Side-chain replacements in a minibinder against thioredoxin

The target was thioredoxin from a Clostridiales bacterium, with the sequence: MKDIVYLTDETYESEVMGAEVPVLVDFYADWCGPCKMIGPVIEELAAKYEGKAKICKINIDEQRKLAIANKVMSIPTLFFIKDGEVKERISGALPQNVLEEKLDALITI

The starting design was a minibinder of 85 residues: DELAELLKELREMIAEEGGALLFYDPGEGTVVVILYDEEDPDDAIRIEARKGDKKWKKEIKKAKKKYRKELVDLVERFIEVWMRQ

This is the structural model for those sequences.
Amino acid sequence: MKDIVYLTDETYESEVMGAEVPVLVDFYADWCGPCKMIGPVIEELAAKYEGKAKICKINIDEQRKLAIANKVMSIPTLFFIKDGEVKERISGALPQNVLEEKLDALITI
Amino acid sequence: DELAELLKELREMIAEEGGALLFYDPGEGTVVVILYDEEDPDDAIRIEARKGDKKWKKEIKKAKKKYRKELVDLVERFIEVWMRQ
Repeated sequence: MKDIVYLTDETYESEVMGAEVPVLVDFYADWCGPCKMIGPVIEELAAKYEGKAKICKINIDEQRKLAIANKVMSIPTLFFIKDGEVKERISGALPQNVLEEKLDALITI
Repeated sequence: DELAELLKELREMIAEEGGALLFYDPGEGTVVVILYDEEDPDDAIRIEARKGDKKWKKEIKKAKKKYRKELVDLVERFIEVWMRQ
């Protein structure tokens, strides 16, 4: 039933590249106010899209290599991934309906 | 304004040459910069600047010894101007 997957340098490739469903990755930090504001939305998406999409988070303070490798320069930043390819990256807090539209689009392609 | 111009200049330098991640949200009381060298990304320097705190200057001093002068100077100016806002 779960849940948000918290990625590390060690698990990123297997969890993202090995996923058979679309992946949403939320890059965040504990000091980021807007990141905290979208936290409940991310939790709701994890529940709603169970089995349809994998919802992941990356703490940029703990996983600096991932932030550097992916050129994440603002937070929150969301990656929308399908078949191991980043289809879209968006910076900022977005309304839940926008995030759902983007996930639904990835599910149907 | 001066902060907006510095932000633009800093973002352009980062986009063209790399070497930093800048985490800045207007209205937040914290700016975080991670300075790195692509040849040695494990040895990055994290600079956290909070309004009213001068501890970030120690990390700038370390960064000036390790990273490109133009980039570090621009980061320093950005934080200084942001602190006055």

All structures and effects on binding described here were computed, and none was measured in an experiment.

Trial 1 made the replacement P41->V in a binder loop and left the predicted binding about the same. The proline had only grazed target I68, whereas the valine rested against target K65, which in turn lost its packing with binder D42. One contact seemed to have been traded for another. The starting design remained the parent, the best design so far and the basis for the next trial.

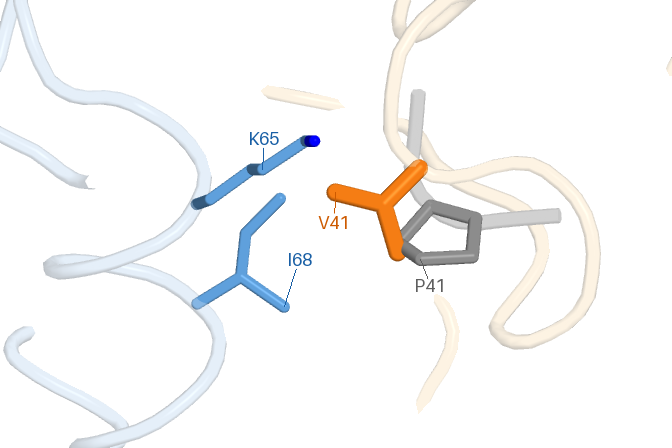
P41->V beside target K65 and I68, with the old side chain in gray, the new one in orange and target residues in blue. Each close-up shows one of several predicted models, with close polar atoms joined by dashes; the text counts only contacts that most of the models share.

In trial 2, F23->H in the binder's first strand came out ahead in the prediction. The phenylalanine had lain against target W31, I60 and the loop from V72 to I75. The histidine kept W31 but otherwise met target C32 and P34, and the pose shifted. Binder L21 moved from target A67 and I68 to V72 and S74, binder A15 reached target M73, and binder D42 stopped packing against target K65. The smaller, more polar ring may have let the strand settle more favorably along the target loop. This variant became the parent.

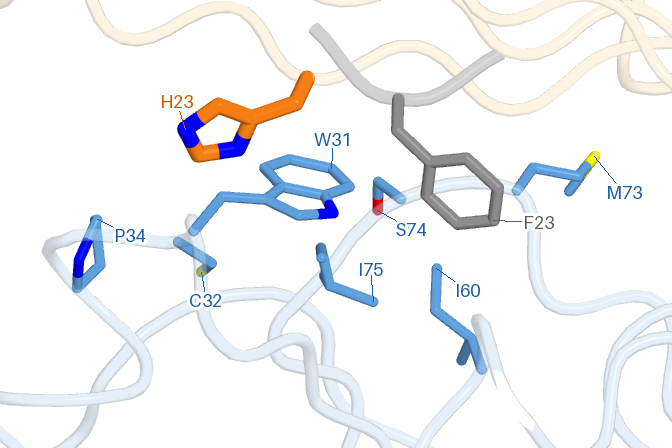
F23->H among target W31, C32, P34, I60 and M73 to I75.

Trial 3 combined Y36->E + E38->A and was far less likely to bind, by the model. Binder Y36, in the second strand, and E38, in the following loop, had both leaned on target I68. The variant could not be placed reliably, so its contacts were unknown. Stripping cover from a hydrophobic isoleucine and bringing a charge up to it was a plausible cause, although the replacements were not tested separately.

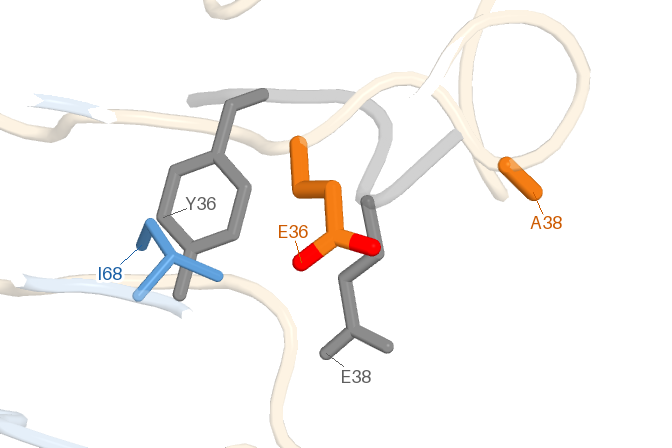
Y36->E + E38->A with target I68.

The prediction hardly moved with L22->F in trial 4. This residue of the binder's first strand formed a backbone-to-backbone hydrogen bond with target M73, which the phenylalanine preserved. Binder D25 and E28 gained packing against target P34 and G33, respectively, without evident benefit, and the parent was kept.

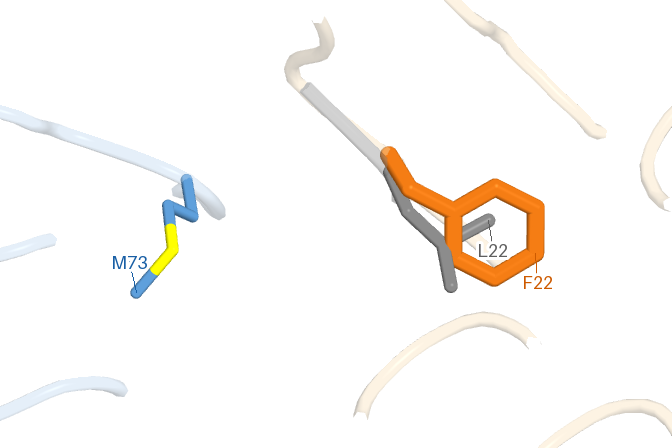
L22->F next to target M73.

Trial 5 introduced A44->V in the third strand, and the model found the design more likely to bind. Both alanine and valine lay against target R64, and binder I34 now also met target W31. Valine is well suited to strands and offers more nonpolar surface to the aliphatic stem of an arginine, so either property could have helped. V44 was carried forward.

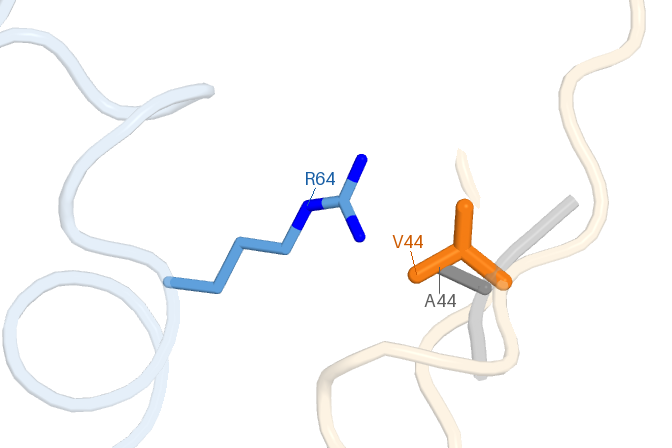
A44->V alongside target R64.

With E59->L + Y67->E, trial 6 came out ahead of its parent in the prediction. Binder position 59 lay in the second helix and position 67 in a loop, and neither held a steady contact with the target before or after. The contacts therefore did not explain the gain, nor could it be assigned to either replacement. Both entered the parent.

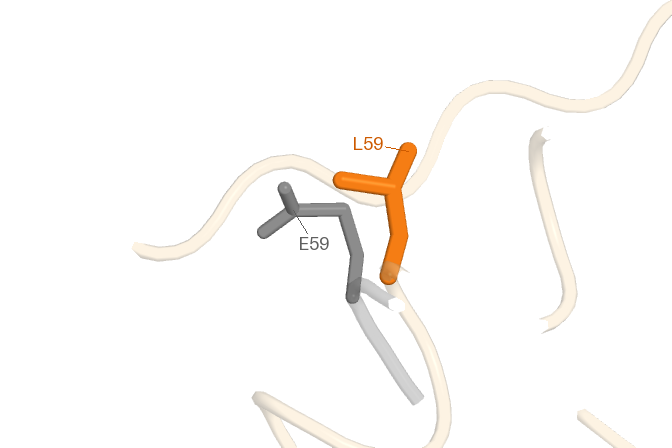
E59->L, with no target residue near enough to be drawn.

Trial 7 paired L22->F + I45->D and finished about level with the parent in the model. The backbone hydrogen bond from binder position 22 to target M73 again survived, while position 45, in the third strand, made no lasting target contact as either residue. Binder I34 lost its packing against target W31 at no apparent net cost. Neither replacement was retained.

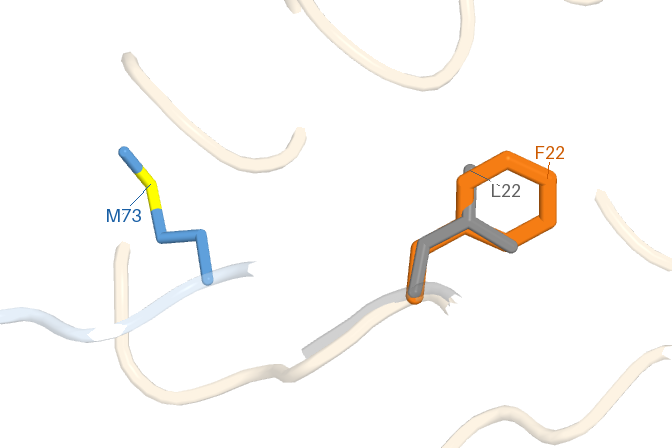
L22->F, from trial 7, with target M73.

In trial 8, I14->T + L22->K fell far behind in the prediction. Binder I14, in the first helix, had packed against target M73, the residue whose backbone was bonded to binder L22, and no dependable pose emerged for the variant. Threonine offers a methionine less hydrophobic surface, and lysine, although able to make the same backbone bond, might have unsettled the strand with its charge. Either replacement or both could have been responsible.

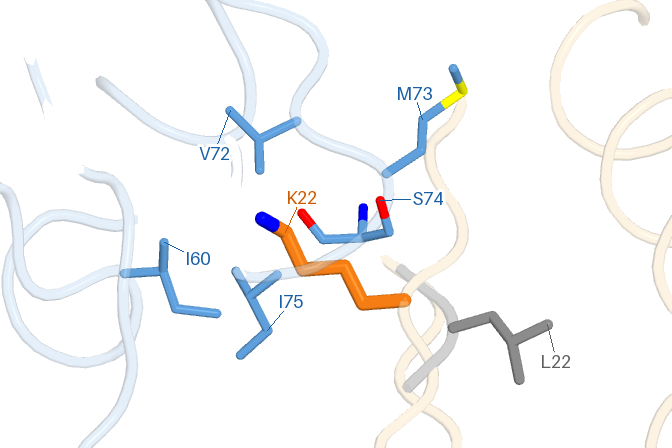
L22->K, laid onto the earlier design's pose, near target I60 and V72 to I75.

Trial 9, R46->I in the third strand, made binding much less likely by the model. The arginine had only brushed target W31, and the isoleucine had no steady partner on the target. Elsewhere, the salt bridge between binder D42 and target R64 disappeared. So light a direct contact hardly accounted for the large loss, which suggested that R46 supported the surrounding arrangement, perhaps including that charge pair.

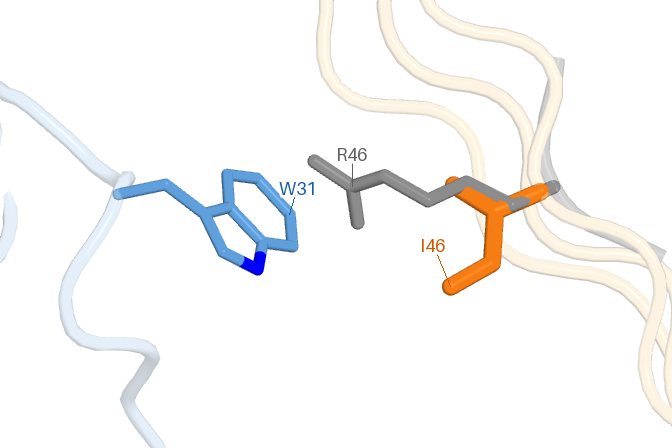
R46->I near target W31.

Trial 10 placed A20->V + L21->F in the first strand, and the design came out far behind in the prediction. Binder A20 had lightly touched target V72 and M73, and binder L21 had nestled against target M73 and S74. The model gave no trustworthy placement for the variant. Since both replacements added bulk, crowding against the target loop was a reasonable inference, though their separate effects remained unknown.

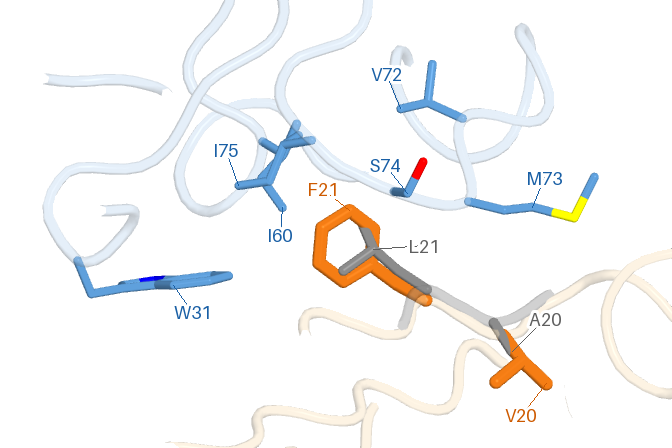
A20->V + L21->F with target W31, I60 and V72 to I75.

V32->I, in trial 11, made no appreciable difference to predicted binding. Both residues packed against target W31 from the binder's second strand. The site apparently had room for one more carbon but gained nothing from it, and the valine stayed.

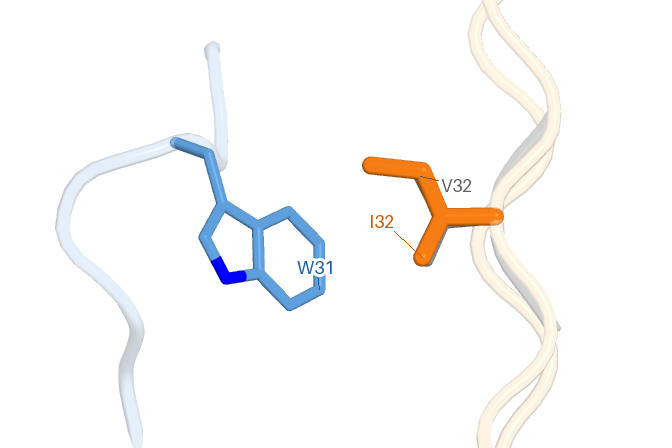
V32->I beside target W31.

Trial 12 tested H23->Y, which left the design far less likely to bind, by the model. The tyrosine met target W31, C32 and P34 just as the histidine had, so the packing partners alone did not explain the drop. Histidine had now outperformed both phenylalanine and tyrosine, which suggested that the site favored its compact ring or the hydrogen bonding of its ring nitrogens.

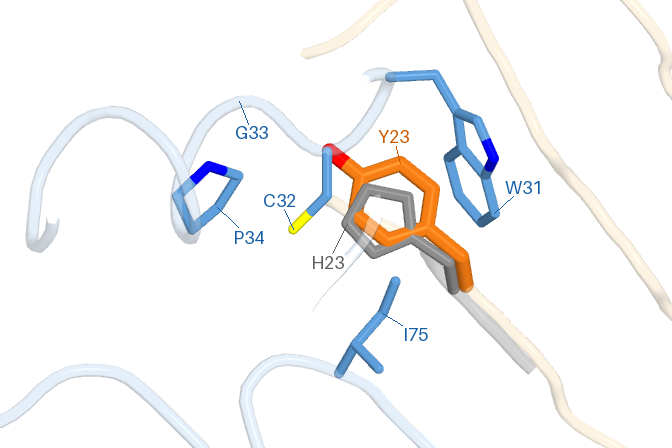
H23->Y among target W31, C32, G33, P34 and I75.

In trial 13, D25->T + D42->E came out behind in the prediction. Binder D25, in the first strand, had skimmed target G33 and P34, and the threonine kept only the faint contact with P34. Binder D42 had formed a salt bridge from its loop to target R64, whereas the glutamate scarcely touched that arginine. Glutamate has the same charge but is longer, so a poorer geometry for the pair may have mattered, although a cost from T25 could not be excluded.

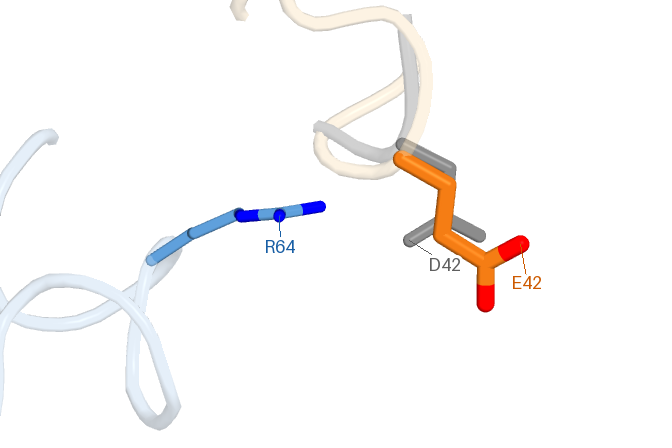
D42->E with target R64.

The model judged I34->M, in trial 14, less likely to bind than the parent. The isoleucine, in the second strand, had packed against target W31, while the methionine made only glancing contact with target W31 and D61. The salt bridge from binder D42 to target R64 was lost as well. A flexible side chain may have held this region less firmly than a branched one. The W31 contact alone was an unlikely explanation, as it had vanished without a net penalty in trial 7.

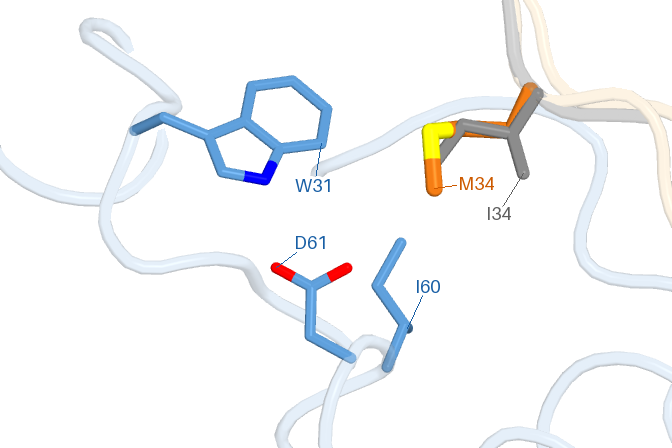
I34->M near target W31, I60 and D61.

Trial 15 brought together I14->Y + D25->M + Y36->W + D37->Y and ended far behind in the prediction. Binder Y14 still lay against target M73, binder M25 packed against target P34, and binder W36 extended that position's reach from target I68 to I60, R64 and A67 as well. Binder loop position 37 had no steady target contact in either form. Meanwhile, binder H23 lost its contact with target C32. The larger side chains may have disturbed the fit around H23 despite their added packing, but no single replacement could be blamed.

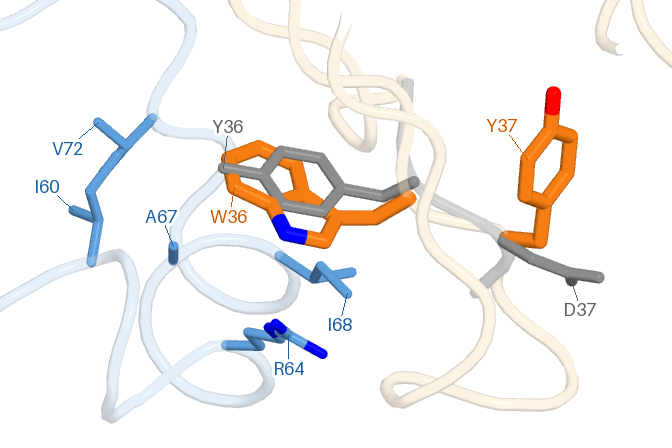
Y36->W + D37->Y with target I60, R64, A67, I68 and V72.

Trial 16 combined G19->Y + L22->F + E28->N + P41->V and was more likely to bind, by the model. In a binder loop, Y19 reached target I68, where the glycine had made no steady contact. The other positions kept their partners: F22 bonded to the backbone of target M73, N28 grazed target G33, and V41 lay against target K65 and I68. Binder L21 also gained target I60, and binder Y36 gained target R64. Because L22->F and P41->V had each been neutral in earlier parents, aromatic cover of I68 was an attractive explanation, but Y19 was never tested alone. All four replacements were kept.

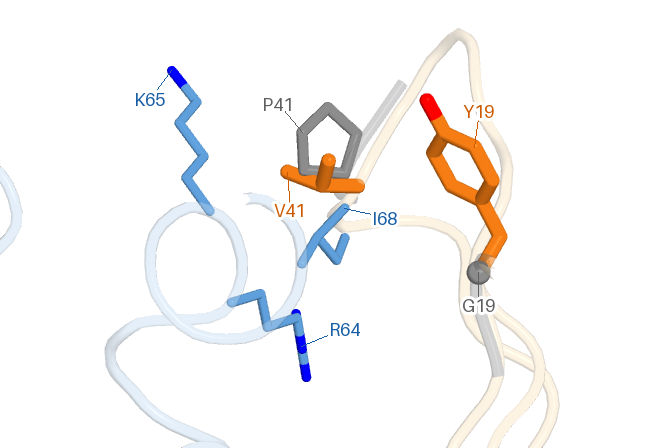
G19->Y + P41->V beside target R64, K65 and I68.

The design from trial 16 was the best overall and came out far ahead of the start in the prediction, with a confidently modelled interface. It carried G19->Y + L22->F + F23->H + E28->N + P41->V + A44->V + E59->L + Y67->E, giving the sequence: DELAELLKELREMIAEEGYALFHYDPGNGTVVVILYDEEDVDDVIRIEARKGDKKWKKLIKKAKKKERKELVDLVERFIEVWMRQ

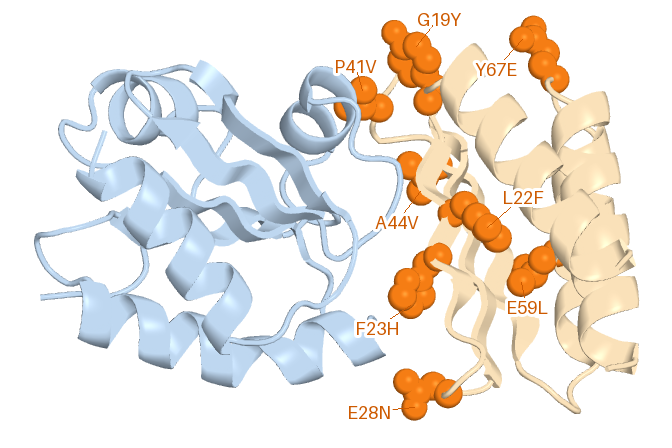
The whole final complex, with the target in pale blue, the binder in pale orange and the side chains that differ from the start as orange spheres.

Taken together, the predictions favored a binder that laid a strand along the target loop from M73 to I75. Binder position 22, as leucine or phenylalanine, supplied a backbone hydrogen bond to target M73, while the nonpolar binder residues I14, A15 and L21 packed against that methionine. Histidine was the preferred residue of those tried at binder position 23, where in the final model it met target W31, C32 and P34 and hydrogen-bonded to the backbone of target I75. Near target W31, branched aliphatic residues suited binder positions 32 and 34. The target helix bearing R64, K65 and I68 was best served by tyrosines at binder positions 19 and 36, proline or valine at 41, valine at 44, and an aspartate at 42 to pair with target R64.

The predictions disfavored a larger ring at binder position 23, methionine at 34 and isoleucine in place of R46, and every variant that lost the salt bridge to target R64 fell behind. With less certainty, since those replacements came in groups, they also argued against added bulk at binder positions 20 and 21, against polar or charged replacements at 14, 22 and 36, and against enlarging several interface side chains at once.